# Substitutions in a nanobody against a DUF2249 protein

The target is a DUF2249 domain-containing protein from Deinococci.

Target sequence: MGSRFLDNRGLEPPDPMIRTLEALEGMAPGEVLVIHNDRVPVYLLPQLADAGAEYQVEELPDGSARVRITKGA

Starting nanobody (VHH), numbered sequentially along the chain: QVQLQESGGGLVQAGGSLKLSCTASGLTVRRYLMGWFRQIARKKREFVASIQPLRGKTNYLDSVKGRFIISRDDAKNTLYLQMNSLKPEDTAVYYCAADKRLTGSTDPEDYDYWGQGTQVTVSS

Modelled complex:
């Protein structure tokens, strides 16, 4: 199970979200993208669902978040 | 600095058509949630239509669905609103807006950048 990684920490809106969505556009079904953001990206999550992707959110002890995104069919 | 500038408003008879334009600088329309709102004097700004960044999924106010078409030209960095089958109740000042946080909201308070507005008047 291969995955891509994007570190979005320190970036200003809309860049973290747009970088993630652009990466998702280039992925094949079933591919995984892991992002690392300064916080849980609450506005990204509906966008992922709208794009047919599945996701799992992990909040880290330092307040940052990782989101594991699986490209849908 | 972000600037949004609307044009294309005017007077038109009921049943007619107008196409509004919104030219952006300081942001790329393809990368923002772009929207059109309208305002009748002293009332709250009302959501009309939006287009999502990138793939361009659209959303419309129910009363304009099928009559209005939001679109964008990424090369010209311009947002459009084609308004067909216009009715007197469509009379309003129309505003172009951009939401950098991509909230997906129809609430005008969630949009970060606004144009100055263009008047559309539909006569009976």
């Amino acid at each position: 199970m291969g995955s891509r990684f994007l570190d979005n920490r320190g970036l200003e809106p809309p860049d973290p979200m747009i970088r993630t969505l652009e990466a998702l556009e280039g992925m094949a079904p079933g591919e995984v993208l892991v992002i690392h953001n300064d916080r849980v990206p609450v506005y990204l999550l509906p966008q992922l669902a709208d794009a047919g992707a599945e996701y799992q959110v992990e909040e880290l002890p330092d307040g940052s978040a990782r989101v594991r995104i699986t490209k849908g069919a | 600095q972000v600037q949004l500038q609307e044009s294309g408003g005017g007077l038109v008879q009921a049943g007619g058509s107008l196409k509004l334009s919104c030219t952006a600088s300081g942001l790329t329309v393809r990368r923002y949630l772009m929207g059109w709102f309208r305002q009748i004097a002293r009332k709250k700004r009302e959501f009309v239509a939006s287009i999502q960044p990138l793939r361009g999924k659209t959303n419309y106010l129910d009363s304009v669905k099928g009559r209005f078409i939001i679109s964008r030209d990424d090369a010209k960095n311009t947002l459009y609103l084609q308004m067909n089958s216009l009715k007197p109740e469509d009379t309003a000042v129309y505003y172009c807006a951009a939401d950098k946080r991509l909230t997906g909201s129809t609430d005008p308070e969630d949009y970060d950048y606004w144009g100055q507005g263009t008047q559309v008047t539909v006569s009976s």

All structures here are computed rather than measured, so every effect on binding is a prediction.

## Round 1: R31→N

The binder's R31, in CDR1, forms salt bridges with the target's D15 and E22 and rests against its I18. With asparagine here, the nanobody is expected to be a weaker binder than the starting design, which remains the parent.

The variant has no reliable modeled placement on the target. Asparagine is short and neutral, so it probably cannot replace a long, positive side chain that reaches both acids.

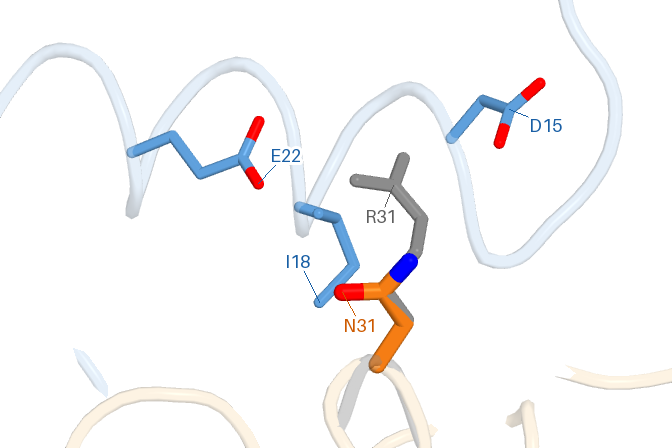
R31→N laid onto the parent's pose near the target's D15, I18 and E22, with the old side chain in gray, the new one in orange and target residues in blue. Dashes in these pictures mark polar contacts in a single prediction; a bond that most other predictions lack is treated as absent in the text.

## Round 2: T103→V

T103, in the binder's CDR3, sits against the target's Y43. Valine gives a predicted loss, and threonine stays.

How this variant docks is uncertain. Valine has nearly the shape of threonine, with a methyl in place of the hydroxyl. The hydroxyl may therefore matter to the loop's shape or hydration, though the contacts show no partner for it.

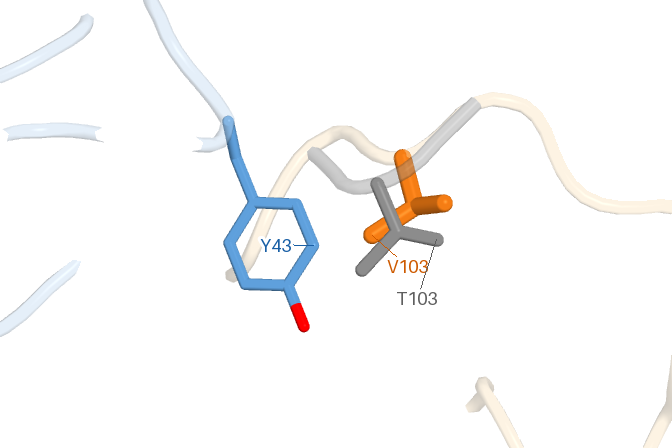
Close-up of T103→V with the target's Y43.

## Round 3: L102→D

The neighboring CDR3 residue, L102, lies against the target's M17 and I18. The aspartate variant is predicted to bind more weakly, so the parent is unchanged.

No dependable binding geometry emerges. M17 and I18 form a hydrophobic patch that suits leucine, whereas a carboxylate there would likely have to shed water without gaining a compensating partner.

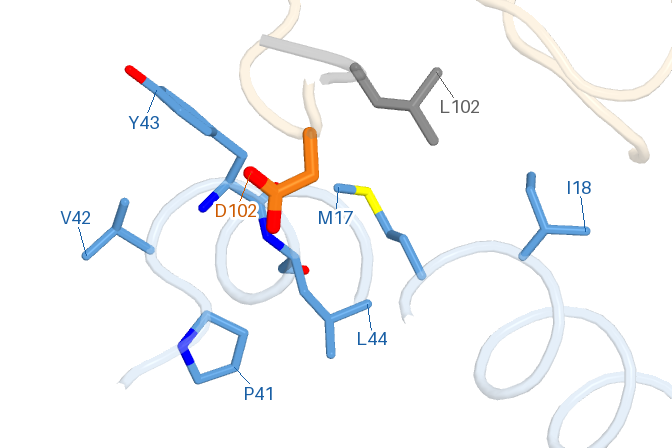
L102→D laid onto the parent's pose, with the target's M17, I18, Y43 and nearby residues.

## Round 4: Q52→F

Q52, in the binder's CDR2, only grazes the target's Q47. Phenylalanine brings a predicted gain, and this variant becomes the parent.

F52 makes fuller contact with Q47. A broad, rigid ring can lie along a glutamine's methylene groups and flat amide, so it probably fills space that the flexible Q52 leaves loosely occupied. A polar target residue does not always need a polar partner.

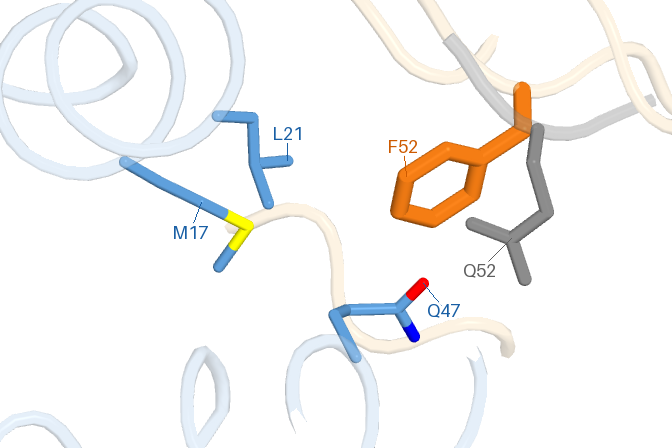
Close-up of Q52→F with the target's M17, L21 and Q47.

## Round 5: R31→I

In the F52 parent, R31 still pairs with the target's D15 and E22 and touches I18. With isoleucine, the design is expected to be a much weaker binder, and the substitution is dropped.

The complex cannot be modeled with confidence. Isoleucine could in principle suit I18, but it offers nothing to either acid, which suggests that hydrophobic character alone is not enough here.

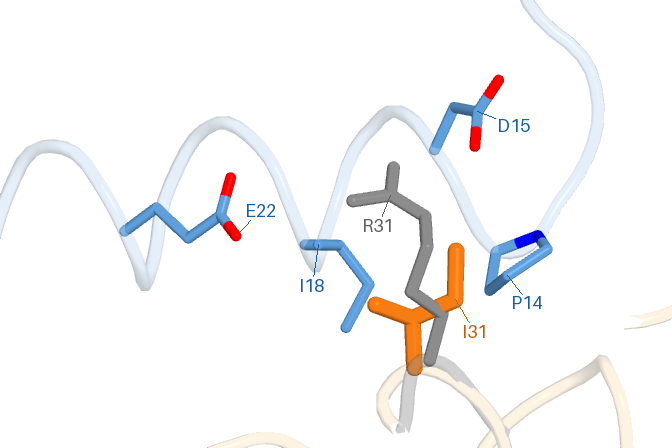
R31→I laid onto the parent's pose, with the target's P14, D15, I18 and E22.

## Round 6: R31→D

Aspartate reverses the charge of the arginine that bridges the target's D15 and E22 across I18. The result is a large predicted loss, and R31 stays.

The variant settles into no convincing arrangement on the target. Besides giving up the salt bridges, it would bring a negative charge toward an already acidic surface, where repulsion is likely.

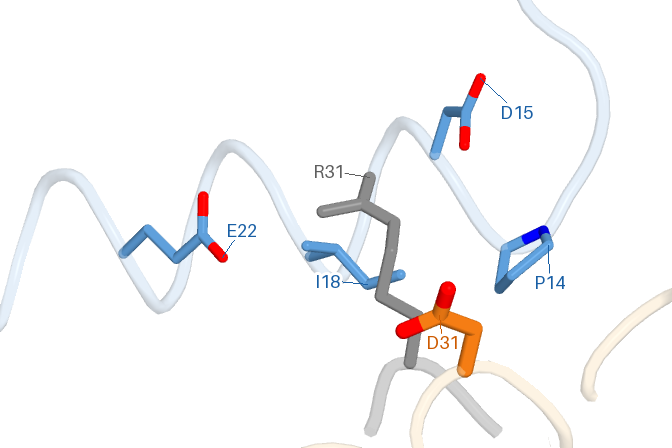
Close-up of R31→D with the target's P14, D15, I18 and E22.

## Round 7: R31→S

Serine puts a small polar group in place of R31, the binder's link to the target's D15, I18 and E22. This variant is predicted to bind far more weakly and is set aside.

Its position on the target is unresolved. Serine adds neither bulk nor repulsive charge, so the likely cause is simply the absence of what arginine supplies: reach, a surface against I18 and a positive tip.

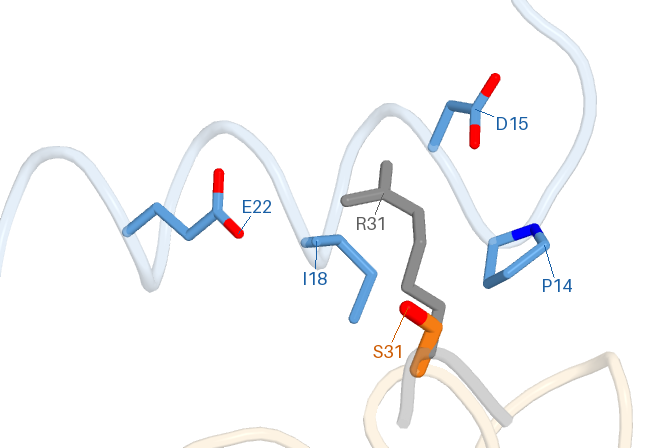
Close-up of R31→S with the target's P14, D15, I18 and E22.

## Round 8: R55→Y

R55, in the binder's CDR2, lies along the target's E25 and forms a salt bridge with it. Tyrosine is expected to make the nanobody a weaker binder, so the parent keeps arginine.

Y55 still touches E25, but the salt bridge is gone. Since the packing survives, the charge pairing is probably the part that tyrosine fails to replace.

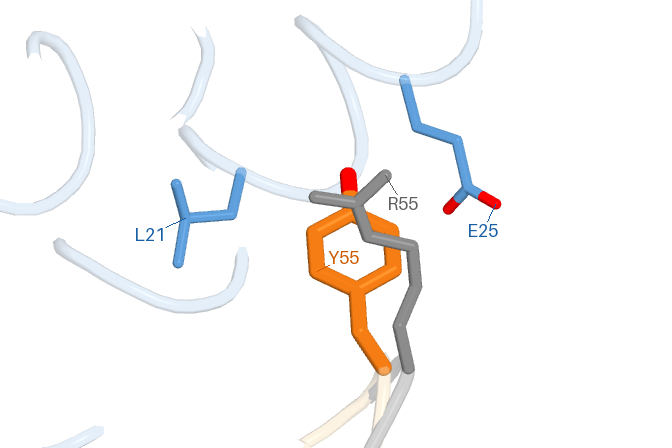
Close-up of R55→Y with the target's L21 and E25.

## Round 9: R101→Y

R101, in the binder's CDR3, leans on the target's Y43 and has no salt bridge to the target. The tyrosine variant is predicted to bind more tightly and takes over as the parent, carrying F52 with it.

Y101 lies against the target's loop residue P13, and the binder's K100 gains contact with P13 as well. Aromatic rings pack well on proline, which may explain the gain, perhaps helped by the added K100 contact. Unlike R31 and R55, this arginine has no charge pairing across the interface to lose.

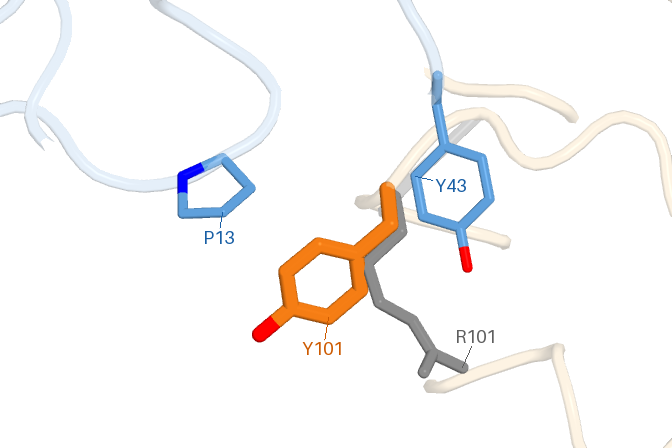
Close-up of R101→Y with the target's P13 and Y43.

## Round 10: L54→V

L54, in the binder's CDR2, spans I18, L21 and E22 on a target helix. Shortening it to valine leads to a predicted loss, and leucine is retained.

V54 touches only E22. Elsewhere, the binder's L102 loses a contact that it makes with the target's P14 in this parent. Valine appears too short to reach the hydrophobic I18 and L21, and the change at L102 hints that the whole binder shifts a little.

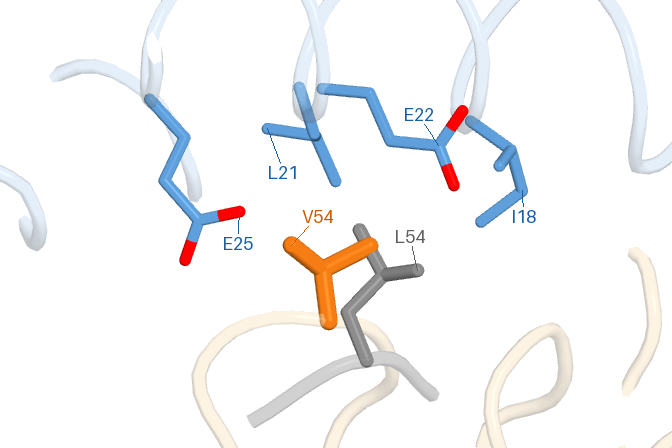
Close-up of L54→V with the target's I18, L21, E22 and E25.

## Round 11: P53→A

P53, in the binder's CDR2, rests on the target's I18. With alanine, the nanobody is expected to be a much stronger binder. The new parent carries F52, A53 and Y101.

The contacts do not explain this result. A53 only brushes I18, and the binder's R31 loses its salt bridge to E22 while keeping the one to D15. One possibility is that removing the proline ring relieves crowding or backbone strain and lets CDR2 sit more comfortably.

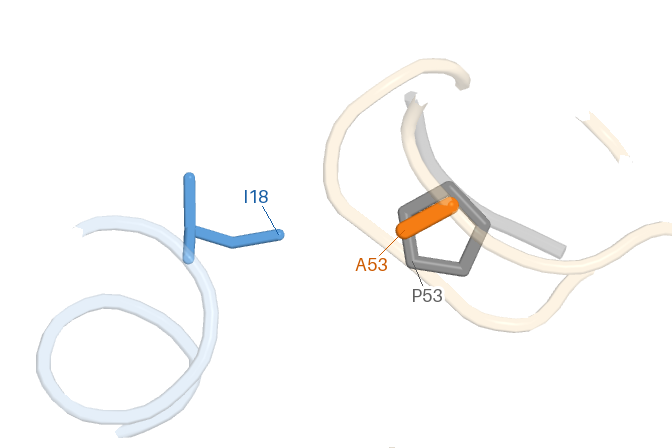
Close-up of P53→A with the target's I18.

## Round 12: Y32→W

The ring of Y32, in the binder's CDR1, sits on the target's P14. Enlarging it to tryptophan produces a predicted loss, so Y32 stays.

W32 also sits on P14, leaving no clear cause in the contacts. The larger ring reaches no new partner and may fit less neatly, or the tyrosine hydroxyl may be missed.

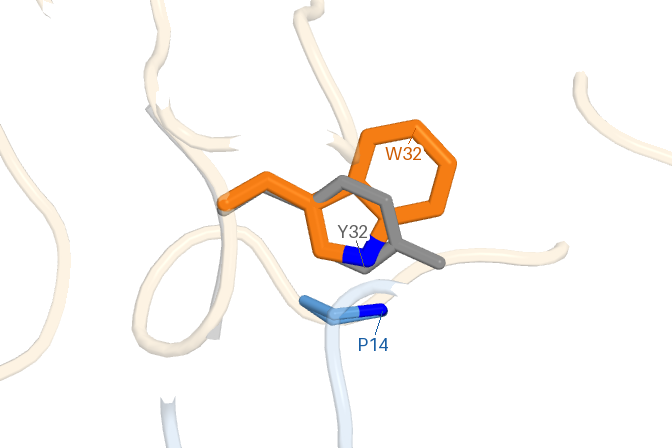
Close-up of Y32→W with the target's P14.

## Round 13: K100→V

K100, in the binder's CDR3, packs against the target's P13. The valine variant is predicted to bind more weakly and is not carried forward.

V100 keeps the P13 contact, so the reason is not obvious. Lysine's flexible chain may adapt better to the proline than a branched side chain does, and its charge may be useful near an acidic target face.

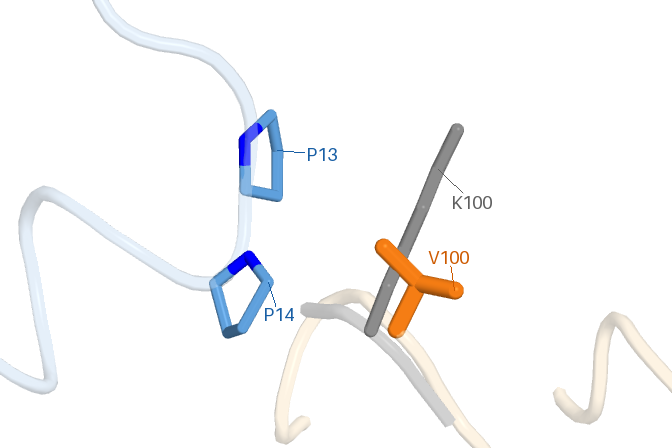
Close-up of K100→V with the target's P13 and P14.

## Round 14: K100→F

Phenylalanine replaces the same lysine, which lies against the target's P13. The predicted loss is large, and the parent keeps K100.

F100 makes only glancing contact with P13 and P14. The benefit of a ring at position 101 does not extend to its neighbor, perhaps because a rigid side chain points the wrong way from here. Both replacements at 100 remove flexibility and charge, so those effects cannot be separated.

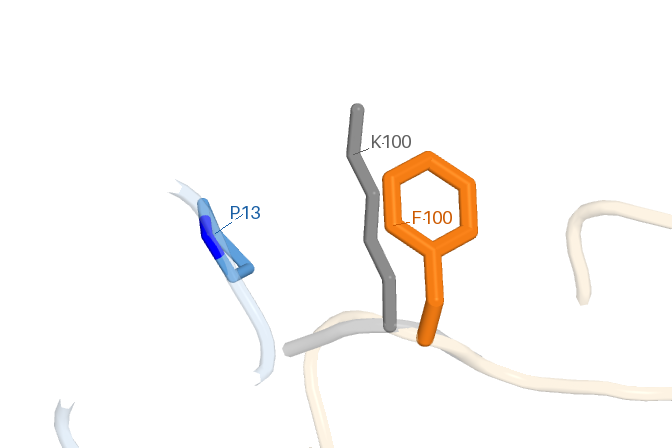
Close-up of K100→F with the target's P13.

## Round 15: R31→Y

In the current parent, R31 forms a salt bridge with the target's D15 and lies against I18. The tyrosine variant is expected to be a weaker binder, and arginine remains.

Y31 preserves the I18 contact but cannot form the salt bridge, which probably accounts for the loss. Unlike the earlier variants at this position, it still has a defined place on the target. That could reflect either tyrosine's size or the changed parent.

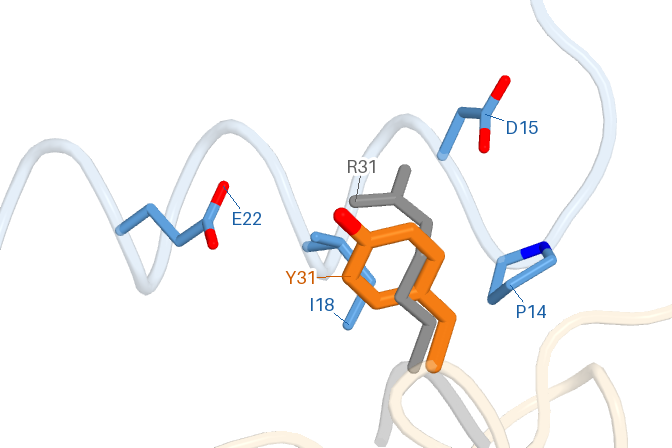
Close-up of R31→Y with the target's P14, D15, I18 and E22.

## Round 16: A53→G

A53, in the binder's CDR2, makes light contact with the target's I18. With glycine, the design is predicted to bind much more weakly, so alanine stays.

The model no longer places the binder with any certainty. Glycine removes the remaining methyl and makes the backbone much more flexible. Taken with round 11, this suggests that the loop needs some restraint, but not the constraint or bulk of proline.

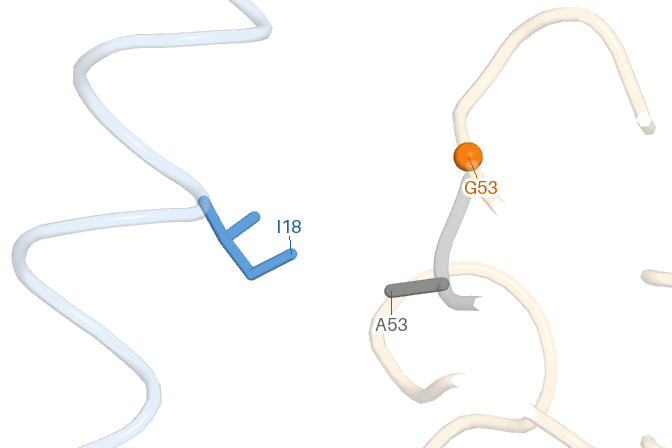
Close-up of A53→G with the target's I18.

## Round 17: T103→W

The binder's T103 contacts the target's Y43 from CDR3. Tryptophan here causes a large predicted loss, and the substitution is discarded.

W103 still meets Y43, but the binder's L102 comes away from the target's P14. The bulky ring may push the loop out of position. Since the similarly sized valine is also a predicted loss, the site seems to favor both the compactness and the hydroxyl of threonine.

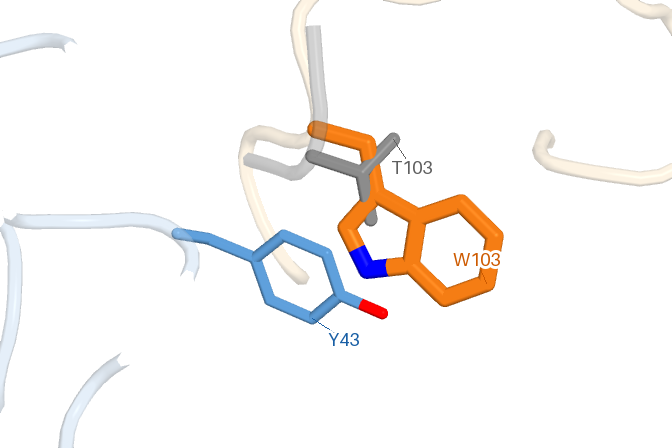
Close-up of T103→W with the target's Y43.

## The resulting design: Q52→F/P53→A/R101→Y

The best design is the parent established in round 11. It is predicted to bind far more tightly than the starting nanobody, and its interface is modeled with confidence. In this complex, the binder's Y101 touches both P13 and Y43 of the target.

Final sequence: QVQLQESGGGLVQAGGSLKLSCTASGLTVRRYLMGWFRQIARKKREFVASIFALRGKTNYLDSVKGRFIISRDDAKNTLYLQMNSLKPEDTAVYYCAADKYLTGSTDPEDYDYWGQGTQVTVSS

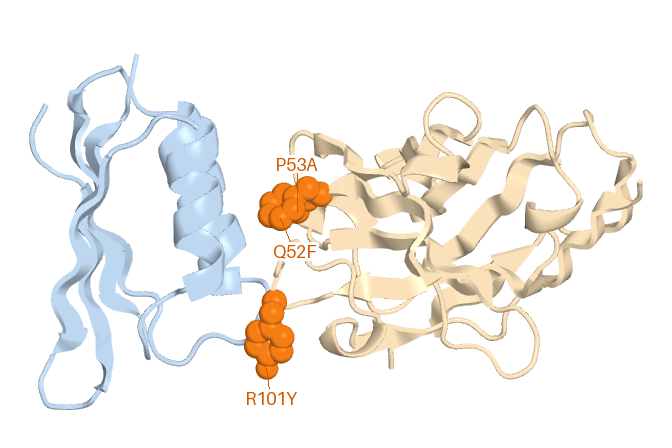
The whole final complex, with the target in pale blue, the binder in pale orange and the side chains that differ from the start as orange spheres.

## What the target wants from a binder

The predictions favor long, positive side chains opposite the target's acids. The binder's R31 pairs with D15 while covering I18, and every replacement tried there is a predicted loss. R55 pairs with E25. K57 pairs with D50, though its importance is untested.

The target's hydrophobic helical surface favors leucines, with the binder's L54 on I18 and L21, and L102 on M17, I18 and nearby P14. Aromatic rings suit particular sites: Y32 on the target's P14, F52 on Q47, and Y101 on P13 and Y43. Other binder positions favor a flexible lysine at 100, a compact threonine at 103 and alanine at 53, where proline and glycine both fare much worse.

The models argue against neutralizing the arginines that form salt bridges, placing acids at binder positions 31 or 102, shortening L54, or adding bulk at 32, 100 or 103. More contact is not always better, since the largest predicted gain comes with a lighter touch on the target's I18 and the loss of a salt bridge.